# Side-chain requirements of a minibinder against a Nocardiaceae thermonuclease family protein

A binder to this thermonuclease family protein from Nocardiaceae has to cover a helix on which small and aromatic side chains lie among glutamates. The chemical problem is to bury the nonpolar surface while accommodating the charges beside it. All structures and binding effects described here were computed, and none was measured.

Target sequence: MATTVAFLTPPSAQAYTTTATVVKVVDGDTIGVEYSDGRDDTVRILGIDTPETKHPDKAVECWGPEATAFATAELAGRVVTLSTDPTQDERDRYRRLLAVVDRDGWNYSIEAARAGAARAYIYDDNPATIYPQIQAAQQQAQAADRGLWGPPCNGAR

Starting 64-residue binder: MEEEVYKEVLEILKEVIKERYGEEFVELFVELAKKKGKLKTPEDIFEVYVELQKNYEKLKKLKQ

Structure prediction before any mutation:
């Protein structure tokens, strides 16, 4: 293997991967985590949008509570891998970490979309790297009338 | 732990059932979970909910 490239530090944006424990599920696309050094963070999970549940002045969207239950069942209390995406800002305007959440090859965004617990979503008009896979998983959920795509929601917000 | 997460998921789903389908289906949901032995993991109780939701129209007709 040639080593001539090894001394180069390409000018590309730096993405990173880290691990954390999920200590809180806010809703189906937002979680609180704790890092090994004890710091907390809020993660906005890349590539999906779940139905809203806790707006003070709005009705709960159909399948919102179910999406929260799905995220709680799959993520709460577990150690996960958080990966940033070089196409995305590290954090949104609310200072939430924008990351993909993974458990040993189980990608939460893809599987939430496949289950009908979340919609494929493009944040800030800039699709995450895994967006095509999330979109394909959503199409599978739609074809099978899963979750928010089946009764009683039938795809309605 | 996992048991605490199970209880949290259970309570969310019981409230959804009560609001969307009616109080009588909350008891059915819990009985189905017990009968199927689905009382151990959060995923188990979520599966029971999906099954109840899938079959709600059939169950509603039987109670008429």
């Amino acid at each position: 293997m040639a080593t001539t490239v090894a001394f180069l530090t390409p000018p590309s944006a730096q993405a990173y991967t880290t691990t954390a424990t999920v200590v809180k599920v806010v809703d189906g696309d937002t979680i609180g985590v704790e890092y090994s050094d004890g710091r907390d963070d809020t993660v906005r999970i890349l590539g999906i949008d779940t139905p809203e549940t806790k707006h003070p002045d709005k009705a709960v969207e159909c399948w919102g509570p179910e999406a929260t239950a799905f995220a709680t069942a799959e993520l709460a209390g577990r150690v996960v891998t958080l990966s940033t995406d070089p196409t995305q800002d590290e954090r949104d305007r609310y200072r939430r970490l924008l990351a993909v959440v993974d458990r040993d090859g189980w990608n939460y965004s893809i599987e939430a979309a496949r289950a009908g617990a979340a919609r494929a979503y493009i944040y800030d008009d800039n699709p995450a790297t895994i967006y095509p896979q999330i979109q394909a998983a959503q199409q599978q959920a739609q074809a099978a009338d899963r979750g928010l795509w089946g009764p009683p929601c039938n795809g309605a917000r | 732990m996992e048991e605490e997460v199970y209880k949290e998921v259970l309570e969310i789903l019981k409230e959804v059932i009560k609001e969307r389908y009616g109080e009588e289906f909350v008891e059915l949901f819990v009985e189905l979970a017990k009968k199927k032995g689905k009382l151990k993991t959060p995923e188990d109780i979520f599966e029971v909910y999906v099954e109840l939701q899938k079959n709600y129209e059939k169950l509603k007709k039987l109670k008429q």

Each candidate carried two replacements and was compared with the working design, the best one up to that point. Target residues are labelled as such, and all others belong to the binder.

## Helix 1 and the aromatic residues of helix 3

The first candidate combined E8P and Y21M. E8 lay against target T72, and Y21 grazed target P152. From what the model says, the pair likely diminished binding greatly. No reliable binding arrangement emerged. Proline lacks a backbone NH and may have disrupted helix 1, although its effect was not isolated.

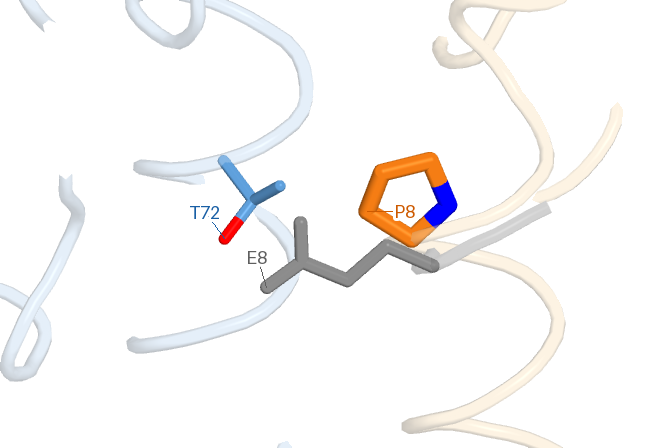
E8P beside target T72, with the old side chain gray, the new one orange and target residues blue. Dashes in these pictures mark polar contacts in a single prediction; the description keeps to bonds found in a majority of the models.

E8D came with F46L, which replaced a helix 3 ring resting on target W63, A69 and F70. In this variant, predicted recognition of the target was poorer. L46 retained only target F70, and D8 scarcely reached target T72. The smaller side chains probably covered too little surface, despite new contacts from M1 to target G77 and Q53 to target P152.

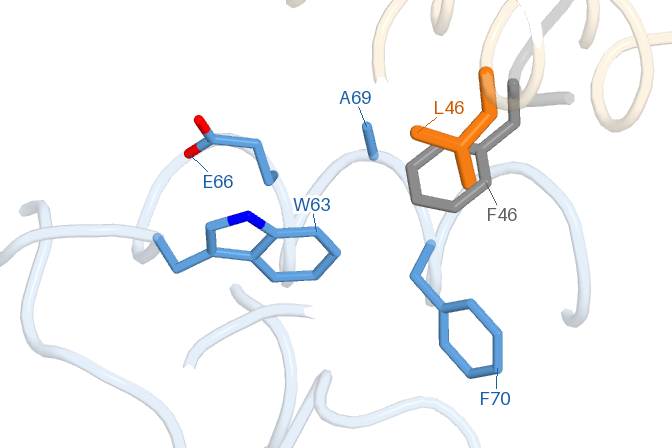
F46L with target W63, E66, A69 and F70.

F46N and Y49I replaced that ring and the tyrosine that leaned on and hydrogen-bonded to target E66. Relative to the working design, they greatly weakened the predicted association. The model could not place the binder with confidence. Asparagine is plausibly too polar for the patch under F46, and isoleucine cannot donate a side-chain hydrogen bond.

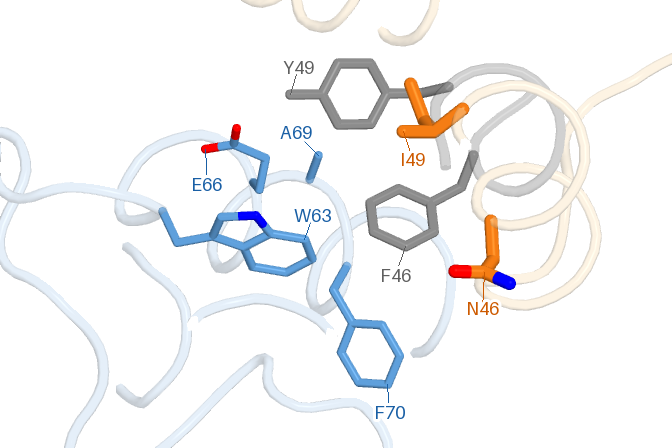
F46N and Y49I, overlaid on the earlier design's pose, with target W63, E66, A69 and F70.

## The binder's periphery and the contact face of helix 1

M1N, at the N-terminus, and E27K, in helix 2, changed residues with no persistent target contact. The model indicated that the pair likely enhanced binding, and it became the working design. Neither new residue engaged the target, so direct contacts did not explain the gain. A less negative binder may suit this acidic site.

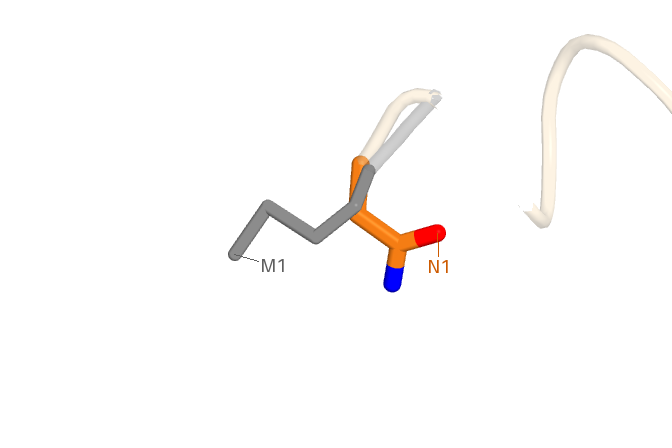
M1N, with no target residue near enough to show.

V9Y and I12L altered the middle of helix 1, where V9 sat on target T72 and A73, and I12 on target P65 and A69. Predicted recognition was much poorer in this variant, which had no dependable pose. Tyrosine may be too bulky where the helices approach closely, and leucine's different branching may also have mattered.

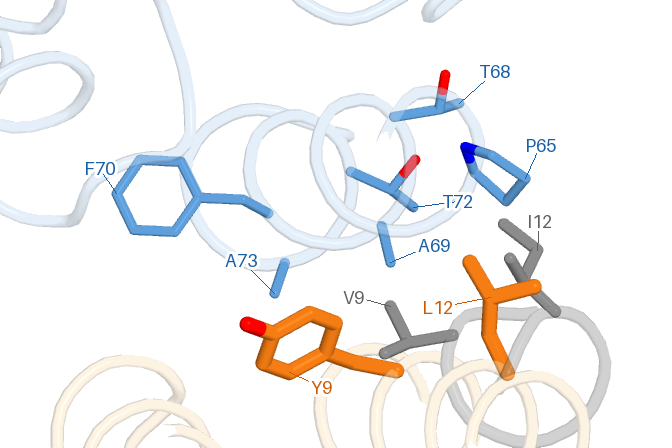
V9Y and I12L with target P65, A69, T72 and A73.

E8Q changed the neighbor of target T72, while R20Y replaced an arginine that formed a salt bridge with target E66 and rested on target P152. Compared with the working design, the pair weakened the computed association. Q8 only brushed target T72, and Y20 only skimmed target V60, E61 and C62. Q53 traded its hydrogen bonds to the backbone of target G147 and P151 for contact with target P152. Loss of the charge pair was a likely contributor.

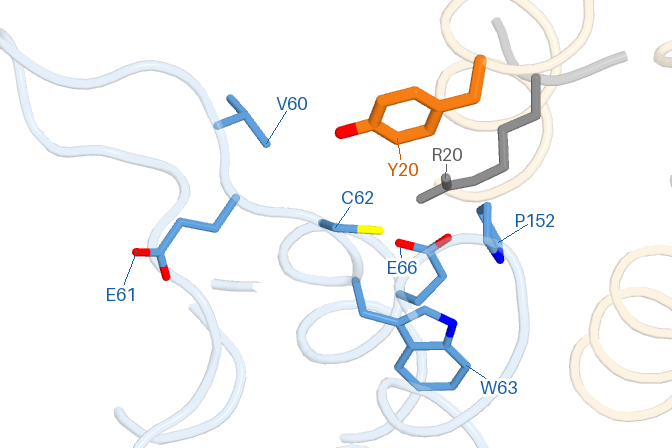
R20Y with target V60, E61, C62, E66 and P152.

E3K and K14E reversed two helix 1 charges, neither in steady contact with the target. According to the model, they likely enhanced binding, and both joined M1N and E27K in the working design. The new residues also stayed clear of the target, and net charge was unchanged. The contacts offered no explanation, though redistributing charge might have stabilized the helix.

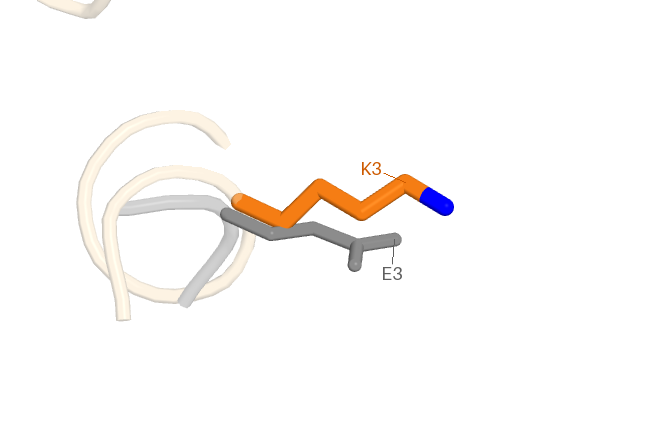
E3K, with no target residue close enough to draw.

## The target's proline-rich loop and the binder's outer positions

Y21W was paired with Q53H. Y21 grazed target P151 and P152, while Q53 lay on target W63 and hydrogen-bonded to the backbone of target G147 and P151. Predicted recognition was essentially intact, and the working design was kept. W21 made no lasting contact, but H53 preserved the packing and the bond to target P151. Contact with target W63 also passed from F46 to Y49. Histidine apparently supplied enough of glutamine's polar chemistry.

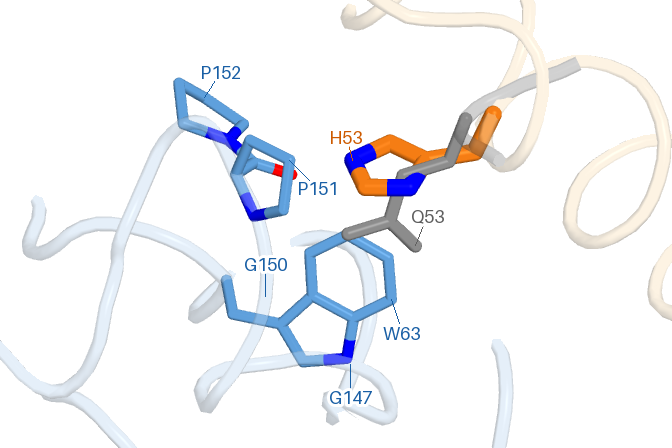
Q53H with target W63, G147, P151 and P152.

R20H and P42L replaced the partner of target E66 and P152 and a proline seated on target A73. Against the working design, they sharply weakened the modelled association, and neither was retained. H20 lost steady contact, and L42 hardly met target A73. E43 lost its salt bridge to target R78, and F46 left target W63, although Q53 gained a hydrogen bond to target E66. Histidine is shorter than arginine and mostly neutral, and leucine may have displaced helix 3.

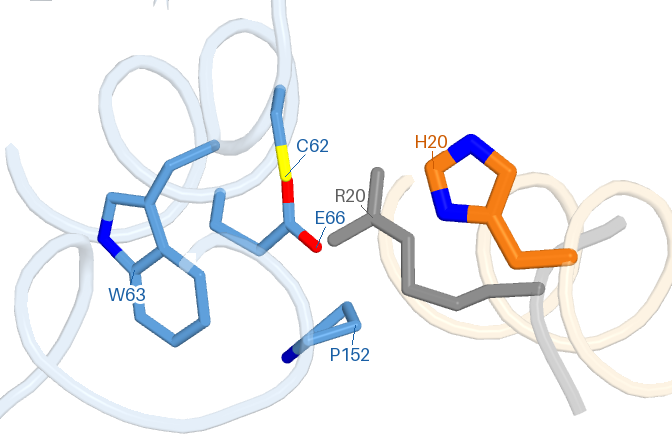
R20H with target C62, W63, E66 and P152.

F29M in helix 2 and L62E in helix 3 involved no sustained target contacts. From the model, they likely had little effect on binding, and they were not carried forward. Both positions remained outside the interface. Q53 exchanged its two backbone hydrogen bonds for one to target W63 and packing on target P152, suggesting that its exact partners were flexible.

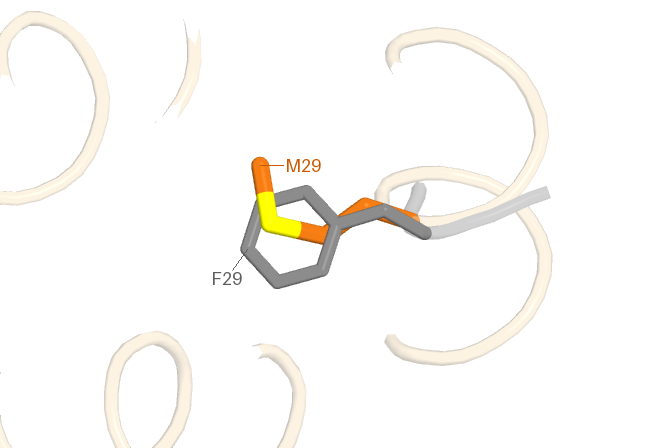
F29M, with no target residue within drawing range.

## Around target E66

R20Y was next combined with E43D. R20 paired with target E66, and E43 paired with target R78 while lying near the like charge of target E74. In this variant, predicted recognition was far poorer. Y20 made only glancing contacts, and D43 lost its salt bridge but stayed near target E74. The shorter acid probably kept the repulsion without the attraction.

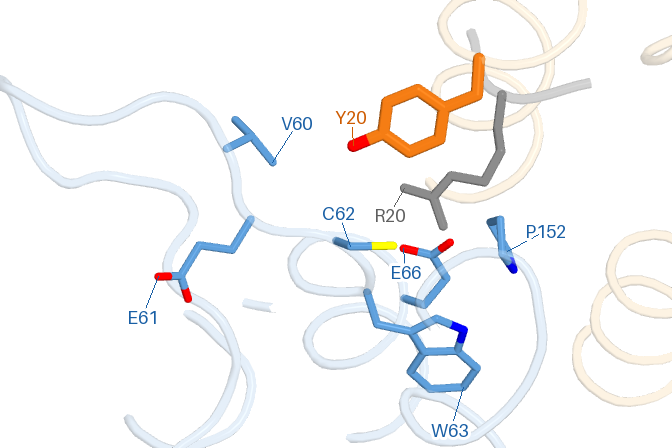
R20Y with target V60, E61, E66 and P152.

K36E changed a helix 2 residue away from the interface, and Y49M replaced a hydrogen-bond donor to target E66. Relative to the working design, they greatly weakened the predicted association. E36 made no steady contact and M49 only grazed target E66, while Q53 gained packing on target G150 and P151. The missing hydroxyl was a likely cause, though added negative charge could have contributed.

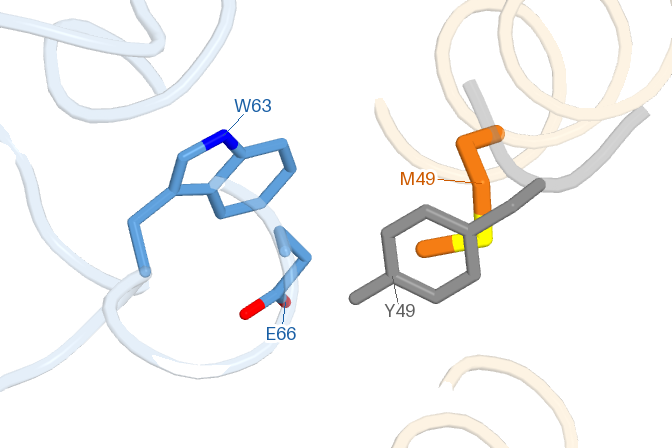
Y49M with target W63 and E66.

Another candidate joined R20Y, at the salt bridge to target E66, with L32F, at a helix 2 position lacking stable target contact. The model suggested that binding was likely diminished. F32 stayed off the target, and Y20 just brushed target E61, C62 and E66. V50 and Q53 made new contacts with target W63, but these apparently did not make up for the lost charge pair.

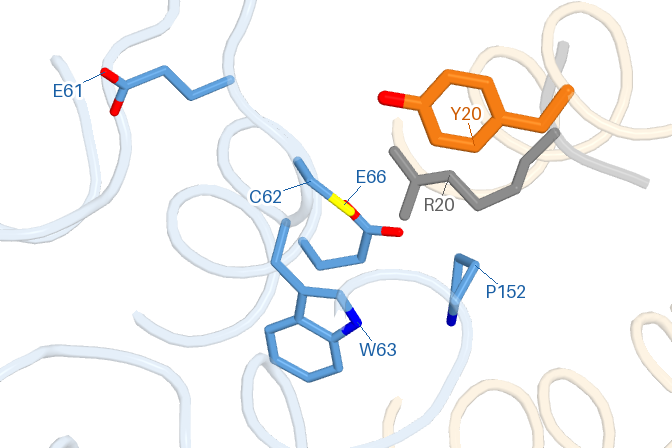
R20Y with target E61, C62, E66 and P152.

## Along the target helix

I12H and Y21F replaced the isoleucine on target P65 and A69 and the tyrosine at the fringe of target P151 and P152. Computed recognition was much poorer. H12 kept target A69 and hydrogen-bonded to the backbone of target P65, while F21 lost contact. Because W21 had lost the same contact at no evident cost, burial of the polar histidine was the likelier cause.

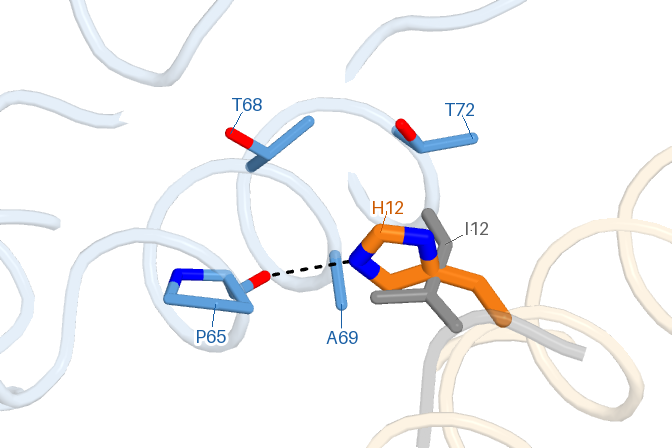
I12H with target P65, T68, A69 and T72.

V9Q and V16N replaced valines lying on target T72 and A73 and on target P65 and E66, respectively. The predicted association was far weaker than that of the working design, and no trustworthy pose was found. Amides are costly to bury without hydrogen-bond partners, which probably made them poor substitutes on this face.

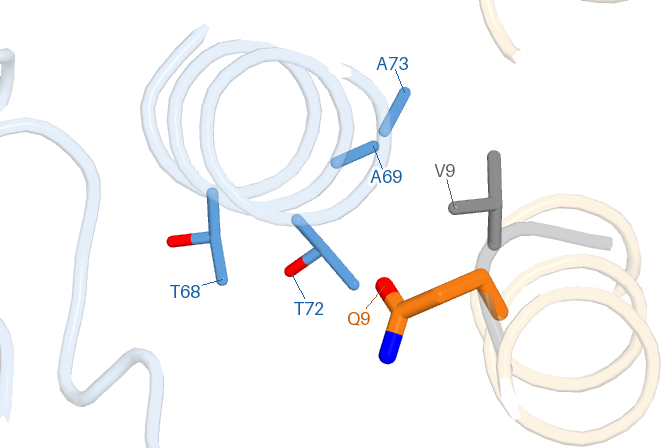
V9Q, overlaid on the earlier design's pose, with target T68, A69, T72 and A73.

E8K and Y49M changed the residues contacting target T72 and E66, respectively. By the model's account, they likely diminished binding greatly. K8 still lay on target T72, and M49 packed on target W63 and E66 without a hydrogen bond. Q53 also lost its two backbone bonds. Both Y49M candidates thus suggested that packing could not substitute for the tyrosine hydroxyl.

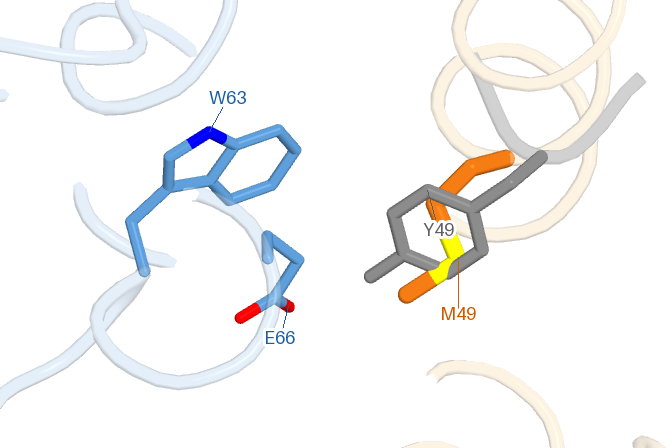
Y49M beside target W63 and E66.

## The resulting design

The best design carried M1N, E3K, K14E and E27K. It had a confidently modelled interface and was predicted to bind far better than the start, although none of these residues steadily touched the target.

Final sequence: NEKEVYKEVLEILEEVIKERYGEEFVKLFVELAKKKGKLKTPEDIFEVYVELQKNYEKLKKLKQ

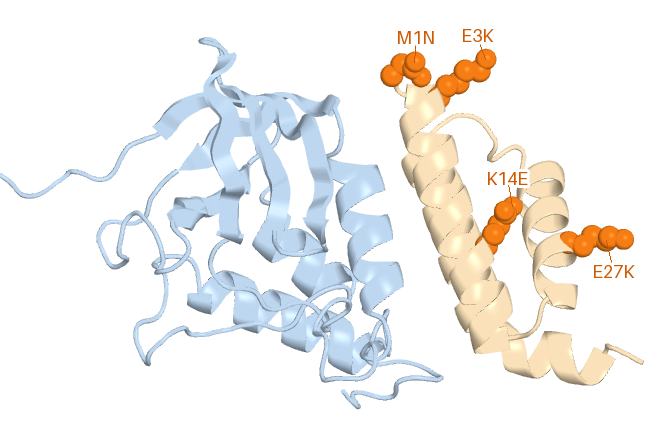
The final complex, with the target pale blue, the binder pale orange and the changed side chains as orange spheres.

## What the target favors

Because replacements came in pairs, preferences at single positions are inferences. The predictions favor compact nonpolar side chains along target P65, A69, T72 and A73, as supplied by V9, I12 and V16, with V5, L13 and P42 completing the surface. They favor an aromatic ring at binder position 46, over target W63, A69 and F70.

Target E66 appears best served by both a long cation, R20, and a hydrogen-bond donor, Y49. E43 provides the reach to target R78, and binder position 53 appears to accept glutamine or histidine. E8 is the safest choice beside target T72, although the evidence there is confounded.

The predictions argue against proline within helix 1, bulky or polar groups on its nonpolar face, smaller residues at binder positions 43 and 46, and removal of either partner of target E66. They favor preserving these contacts while varying the residues outside the interface, including their charges.